The target is glutamate 5-kinase: MGYIQDKINAKVPKAFDGKLSDAVRRFTGSREIAGEYDPVTGSSTTTVAYSGRGVFSGYSVQEVDDQHIRRTDVKLSGVLQNELILDADQAPATPKVDDTIDGMLVVNVGQDPAKATWTIQLRRP

The starting antibody Fv, numbered sequentially along each chain: VH: QVQLVQSGAEVKKPGASVKVSCKAFGYTFTKYEIHWVRQAPGQGLEWVGWIYPNTGLTNYAQKFQGRVTMTRDTSISTAYMELSRLRSDDTAVYYCARFPHGKGALDIWGQGTMVTVSS VL: DIQMTQSPSSVSASVGDRVTIACRASESVGTYLNWYQQRPGKAPQLLIYAASKLQSGVPSRFSGSGSGTDFTLTINSLQPEDFATYYCQQTFVDPSTFGGGTKLEIK

Predicted complex (target, then binder):
Amino acid sequence: MGYIQDKINAKVPKAFDGKLSDAVRRFTGSREIAGEYDPVTGSSTTTVAYSGRGVFSGYSVQEVDDQHIRRTDVKLSGVLQNELILDADQAPATPKVDDTIDGMLVVNVGQDPAKATWTIQLRRP
Amino acid sequence: QVQLVQSGAEVKKPGASVKVSCKAFGYTFTKYEIHWVRQAPGQGLEWVGWIYPNTGLTNYAQKFQGRVTMTRDTSISTAYMELSRLRSDDTAVYYCARFPHGKGALDIWGQGTMVTVSS
Amino acid sequence: DIQMTQSPSSVSASVGDRVTIACRASESVGTYLNWYQQRPGKAPQLLIYAASKLQSGVPSRFSGSGSGTDFTLTINSLQPEDFATYYCQQTFVDPSTFGGGTKLEIK
Repeated sequence: MGYIQDKINAKVPKAFDGKLSDAVRRFTGSREIAGEYDPVTGSSTTTVAYSGRGVFSGYSVQEVDDQHIRRTDVKLSGVLQNELILDADQAPATPKVDDTIDGMLVVNVGQDPAKATWTIQLRRP
Repeated sequence: QVQLVQSGAEVKKPGASVKVSCKAFGYTFTKYEIHWVRQAPGQGLEWVGWIYPNTGLTNYAQKFQGRVTMTRDTSISTAYMELSRLRSDDTAVYYCARFPHGKGALDIWGQGTMVTVSS
Repeated sequence: DIQMTQSPSSVSASVGDRVTIACRASESVGTYLNWYQQRPGKAPQLLIYAASKLQSGVPSRFSGSGSGTDFTLTINSLQPEDFATYYCQQTFVDPSTFGGGTKLEIK
């Protein structure tokens, strides 16, 4: 993990707010849910926020196909499902396509067969 | 009221172990990480590690790896930090603190437990 | 590991003054930067989380700003209870790390 992760991290574009690393780091995600207009907030959406930790890395040349996985996409891996929690009530969160994690769009969500971790594909806007 | 109450001061000899407790009140213990932070006399704050009471998962600073063990008993809402093979430079106040993921910060601190290691 | 550098290490000021304390991270921590106040003989207390968000119950004379590597805590119109030591902390990556502290003393 460390040596290979360091090599991948050195190639990720610097527009990413945090430095990629073999270290597990914290992140926040959000989802906007359409609803009725609320004149107090001036908004017709409600934000659902969650927090977790994971490893941010690039995709390998073997994984990139320039159609579904782009070379500038970021892989968020090692996210323990029991550690991904909603900010409002600390209940377990489920990441979904079209969420935003640390300013990047969630384009795919995978999980291992034992349902212990999430692997999330992120894309810069 | 939300608070963390720690066990009392300890005096230990080099080579011994110490186990500090941290009991949570006024919130759902299993839903928030507990971090441990120490402060040597006249010095700044040093992060030791965390435990997530829901899962029992831990992460420790490298300098404590192999000497520190963090555990919890969810039935009594209590976290523990055990530090072994004590030496004089482990003399410090040891704090537990609650870490809500949404804040990413230590929002409630215990009162601290002084651990003195002397010959 | 991300090193946190606070400046100044101490500052003397009078009640009513405005004080600014700086914190610099050796690598970007985004907005995962917190500020704590510690009065002598007491546990630290959270003032600011997520770089700029005020903790509940903290007076509005405290404010935080910055992102990435450079962060500032500002205390407007100092009160007698504000004379304490202040610490920044990054919680972006483990191990979490603290700045060396800034002692704010009465002039």

All structures and changes in binding described here come from computation, and none has been measured.

The first design carries VL Y32->Q in CDR-L1. The tyrosine lies against target strand residues R26, F27 and T28 and hydrogen bonds to the backbone of T28. The substitution is computed to be strongly unfavorable, and the starting design remains the current lead. No reliable binding pose emerges. Glutamine can form hydrogen bonds, but it probably cannot replace the broad surface of the ring.

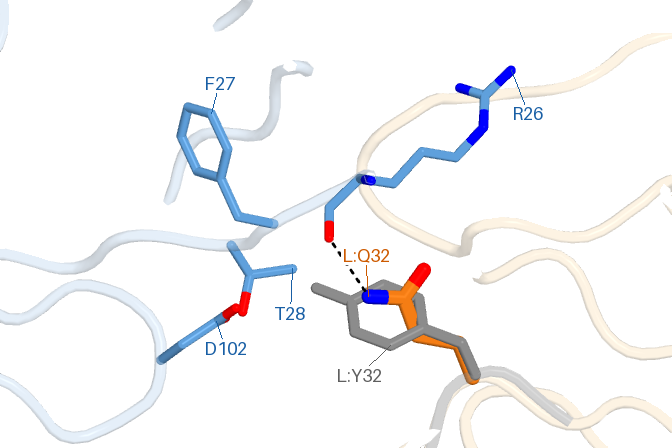
VL Y32->Q, with the old side chain in gray, the new one in orange and target R26, F27, T28 and D102 in blue. Dashes in these pictures mark polar contacts in a single prediction; the text counts only contacts that most of the models share.

VL Y32->R exchanges the same ring, and its contacts with target R26 to T28, for a long, positively charged side chain. The result is a large predicted loss, so tyrosine stays. Again the complex cannot be modelled with confidence. Positive charge near target R26 may hurt, but the neutral glutamine also fares badly, which points to the missing tyrosine as the shared cause.

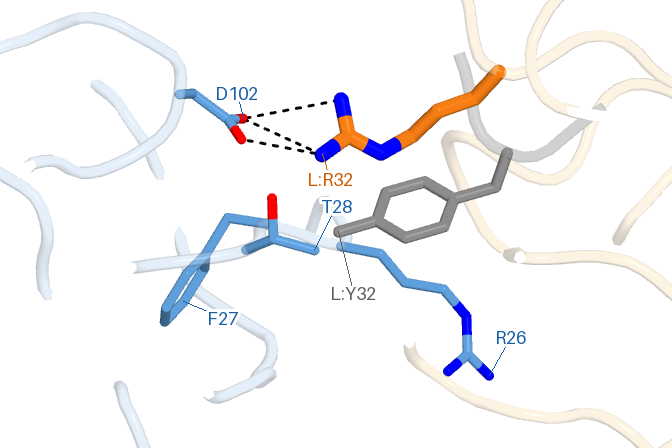
VL Y32->R beside target R26, F27, T28 and D102.

In CDR-H2, VH L57->R replaces a leucine that rests against target loop residue E83. This brings a large predicted gain, and the design becomes the current lead. Arginine keeps that contact, adds a salt bridge to E83 and reaches target L80, while VH T55 loses touch with target N82. Charge pairing and wider packing apparently outweigh both that loss and the nearby positive charge of target R53.

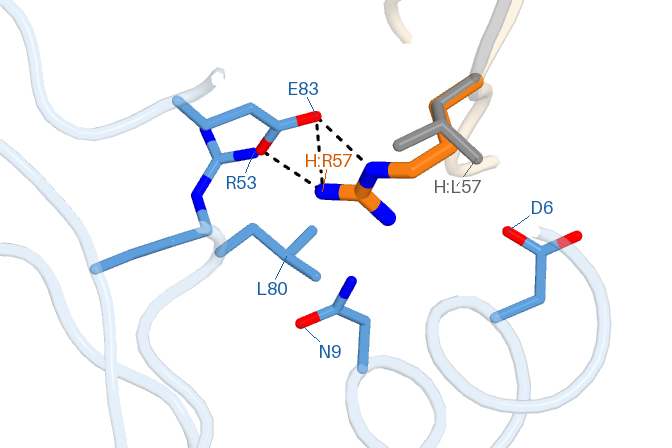
VH L57->R among target R53, L80 and E83, with the old binder laid onto the new pose.

Building on that lead, VH E33->I puts a branched hydrophobic residue in CDR-H1, where glutamate forms a salt bridge with target R26. It is computed to be highly unfavorable and is dropped. The variant has no dependable pose. A likely reason is that isoleucine leaves the target arginine in the interface without its countercharge.

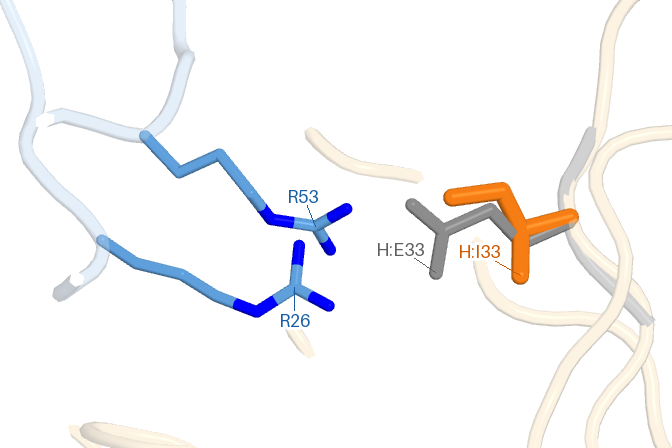
VH E33->I near target R26 and R53, with the variant laid onto the earlier pose.

VH R57->A cuts back to a methyl group the arginine that touches target L80 and pairs with E83. A predicted loss follows, and the lead keeps arginine. Alanine makes no lasting contact with the target. Elsewhere, VH H101 loses its packing with target I85, and VL Y32 gains a hydrogen bond to the backbone of target F27, which seems too little to compensate.

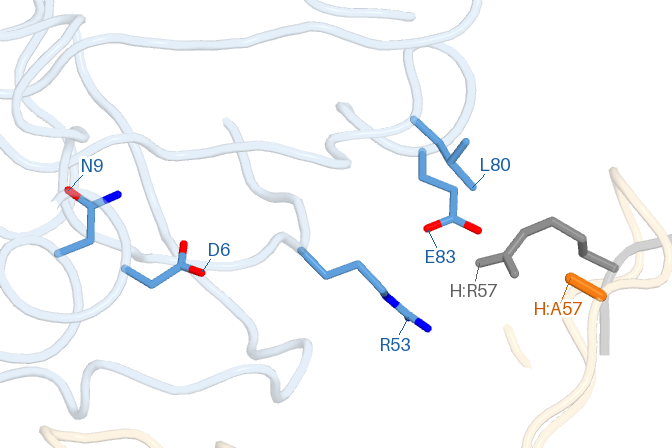
VH R57->A with target R53, L80 and E83.

VH R57->K keeps the positive charge facing target L80 and E83 but changes the group that carries it. Lysine is computed to be unfavorable relative to arginine and is not kept. It still forms the salt bridge with E83 and still sits near target R53, but it no longer packs against L80 or E83, and VH Y52 also loses its contact with E83. Charge alone therefore appears insufficient, and the flat guanidinium group of arginine probably supplies useful packing.

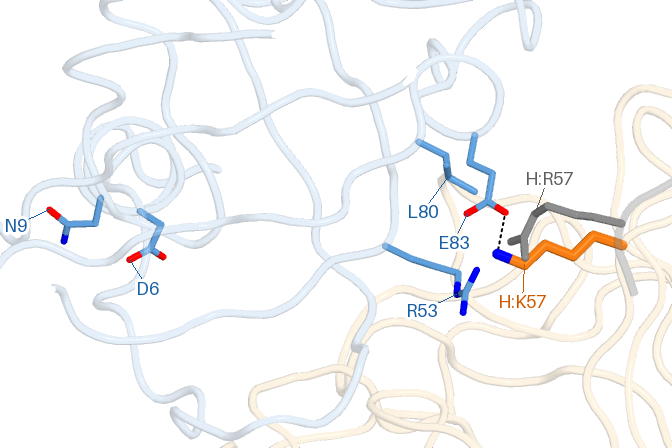
VH R57->K with target R53, L80 and E83.

With VH R57->Q, a neutral amide takes the place of the arginine paired with target E83. The predicted loss is large, and the lead is unchanged. No trustworthy pose is found. Losing the salt bridge plausibly contributes, though it does not explain why the penalty is greater than for alanine.

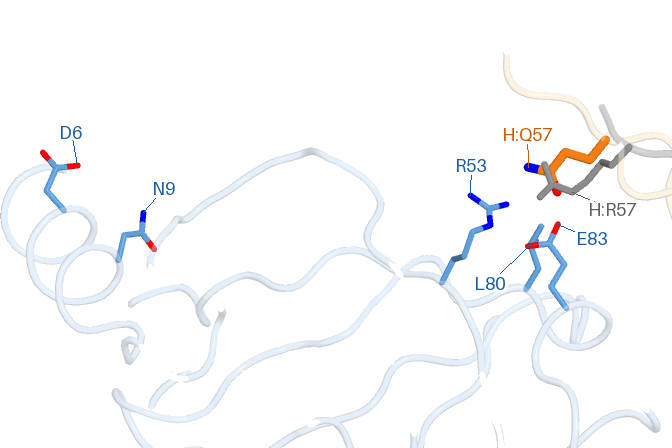
VH R57->Q with target R53, L80 and E83.

Back in CDR-L1, VL G30->L adds a side chain where glycine has no consistent contact with the target. The substitution is computed to be favorable, and it joins VH R57 in the current lead. Leucine lies against target loop residue D102, and the nearby VL Y32 gains a hydrogen bond to target T28. The added bulk may fill unused space and help seat the tyrosine.

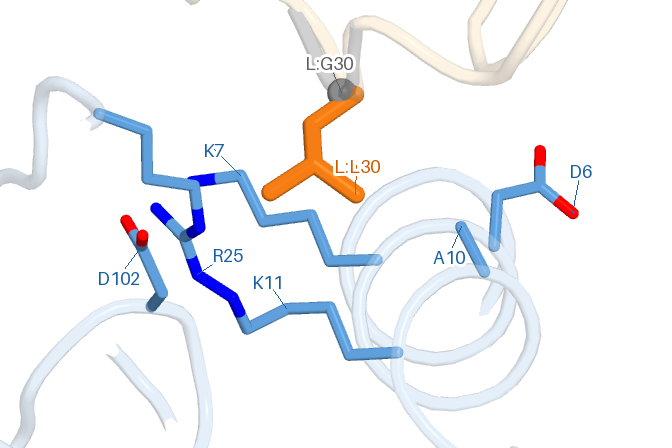
VL G30->L near target K7, R25 and D102, with the old binder laid onto the new pose.

VH H35->Y enlarges a CDR-H1 residue that only grazes target R26. This design shows a predicted loss, so histidine is retained. The tyrosine does form a hydrogen bond to R26, and the contacts alone do not account for the result. Perhaps the larger ring crowds its neighbors, since a new hydrogen bond need not repay the cost of fitting a side chain in.

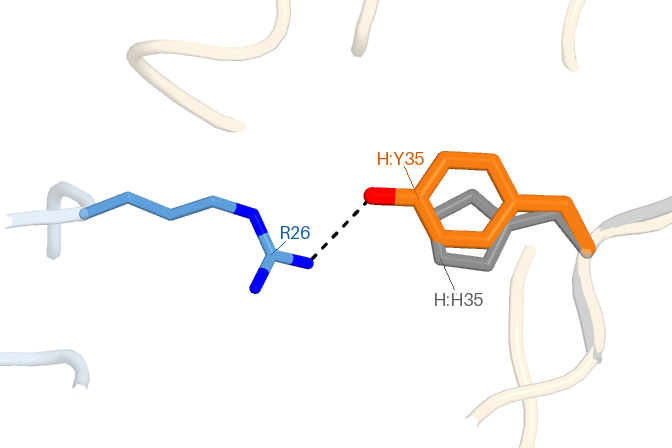
VH H35->Y beside target R26, with the old binder laid onto the new pose.

In CDR-H3, VH H101->Q alters a residue that touches target I85 and hydrogen bonds through its backbone to target S51. Predicted binding is essentially unchanged, and the lead keeps histidine. Glutamine preserves both contacts. VH Y32 gains a hydrogen bond to target Q90, while target R53 trades the salt bridge it makes with VH E33 in the lead for one with VL D94. The position may be tolerant because its hydrogen bond comes from the main chain and either side chain can reach I85.

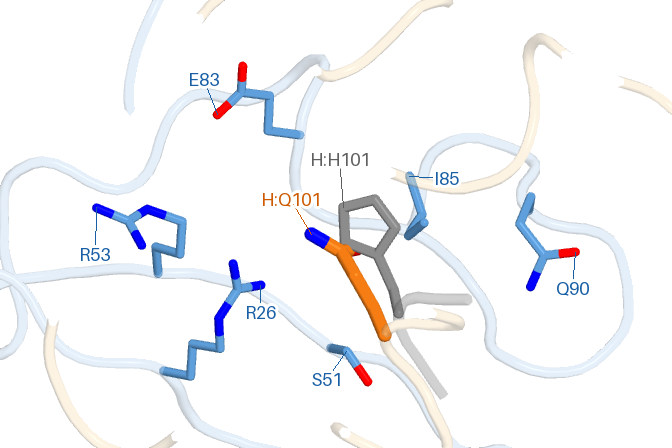
VH H101->Q among target S51, R53, I85 and Q90.

VL S52->Y places a large aromatic residue in CDR-L2, where serine makes no persistent target contact. It is computed to be neutral and is not carried forward. The tyrosine does not engage the target either, presumably because the position lies outside the binding surface.

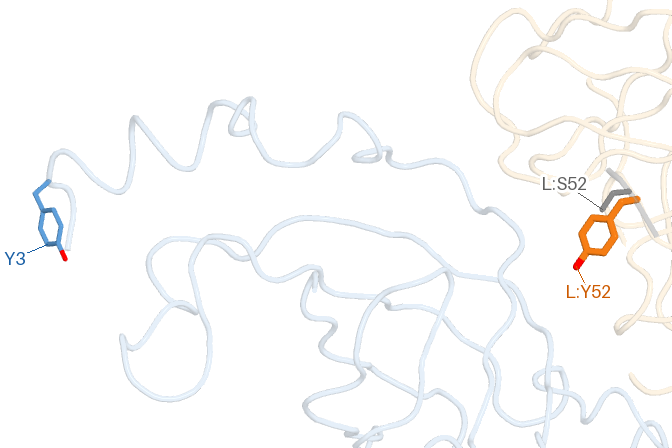
VL S52->Y with target Y3.

VL V93->P changes a CDR-L3 valine that leans on target strand residue R25. A large predicted loss results, and valine stays. The variant cannot be placed on the target with confidence. Proline restricts the backbone, so besides removing the valine it may disturb the main-chain hydrogen bond between the adjacent VL F92 and target R26.

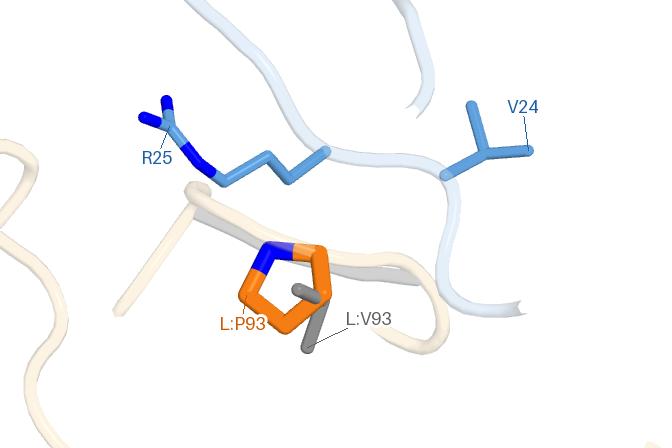
VL V93->P near target V24 and R25, with the variant laid onto the earlier pose.

VL T31->M lengthens a CDR-L1 residue that has no stable contact with the target. There is no appreciable predicted change, and the lead keeps threonine. Methionine finds no steady partner, although VL L30 and Y32 on either side both do, which suggests that this side chain points away from the surface they touch.

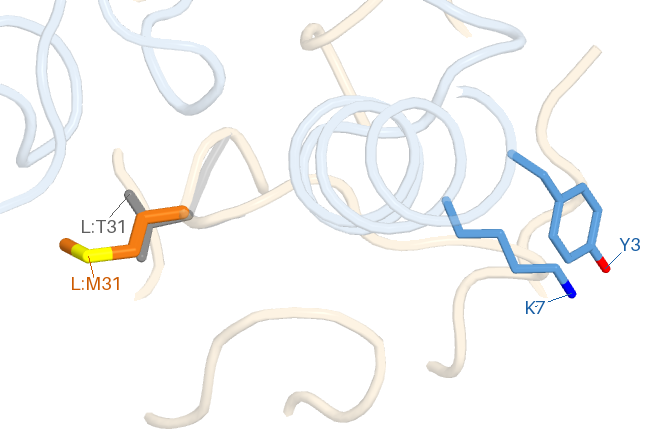
VL T31->M with target Y3 and K7.

VH G102->L adds bulk in CDR-H3, where glycine only brushes target S51 and D87. The substitution is computed to be strongly unfavorable and is set aside. Leucine packs against D87, but the pose shifts. The backbone hydrogen bond from VH H101 to target S51 is lost, along with the salt bridge from VH E33 to target R53 and a hydrogen bond from VL Y32 to target T28. Unlike VL position 30, this site seems to lack room for leucine, or to need a backbone shape that glycine allows.

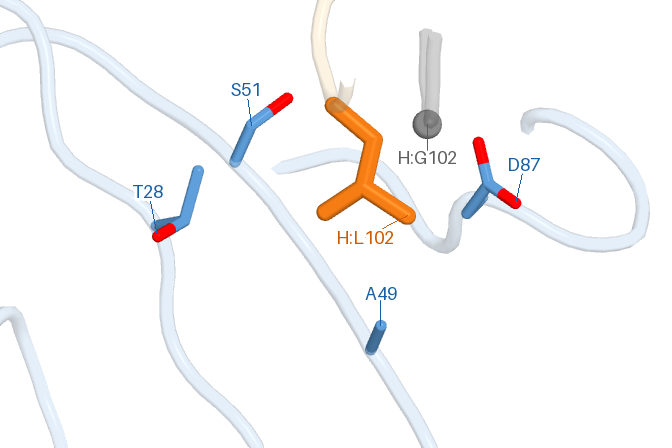
VH G102->L among target T28, A49, S51 and D87.

The best design overall combines VH L57->R and VL G30->L, with a confidently modelled interface and a large predicted gain over the start: VH: QVQLVQSGAEVKKPGASVKVSCKAFGYTFTKYEIHWVRQAPGQGLEWVGWIYPNTGRTNYAQKFQGRVTMTRDTSISTAYMELSRLRSDDTAVYYCARFPHGKGALDIWGQGTMVTVSS VL: DIQMTQSPSSVSASVGDRVTIACRASESVLTYLNWYQQRPGKAPQLLIYAASKLQSGVPSRFSGSGSGTDFTLTINSLQPEDFATYYCQQTFVDPSTFGGGTKLEIK

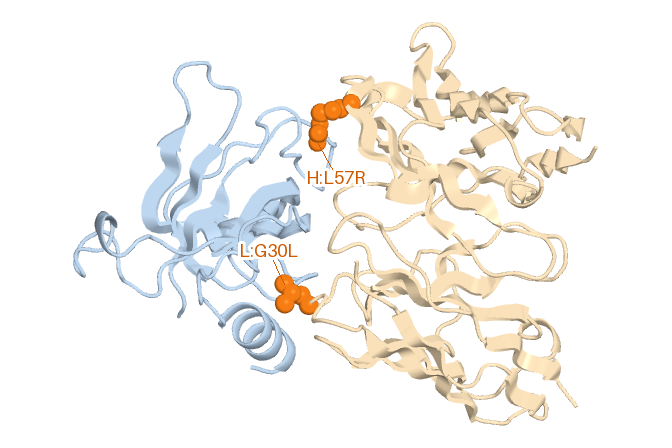
The whole final complex, with the target in pale blue, the binder in pale orange and the side chains from VH L57->R and VL G30->L as orange spheres.

The predictions favor a binder that holds the target strand from R25 to T28 with both chains. VL Y32 supplies an aromatic ring and hydrogen bonds, VL F92 pairs its backbone with target R26, and VL F92 and V93 cover target R25. From the heavy chain, an acidic side chain at VH 33 pairs with target R26 and R53, while VH F99 and W50, respectively, lie against those arginines.

On the surrounding target loops, arginine is the preferred residue among those tried at VH 57, offering both charge for E83 and packing for L80. Leucine at VL 30 adds contact with target D102, and VH K31 and Y32 meet target Q90. VH 101 accepts histidine or glutamine, and the larger residues tried at VL 31 and 52 make little difference. The predictions argue against replacing VL Y32 with a flexible polar residue, making VH 33 hydrophobic, putting proline at VL 93, or adding bulk at VH H35 or G102, even when the larger side chain makes a new contact.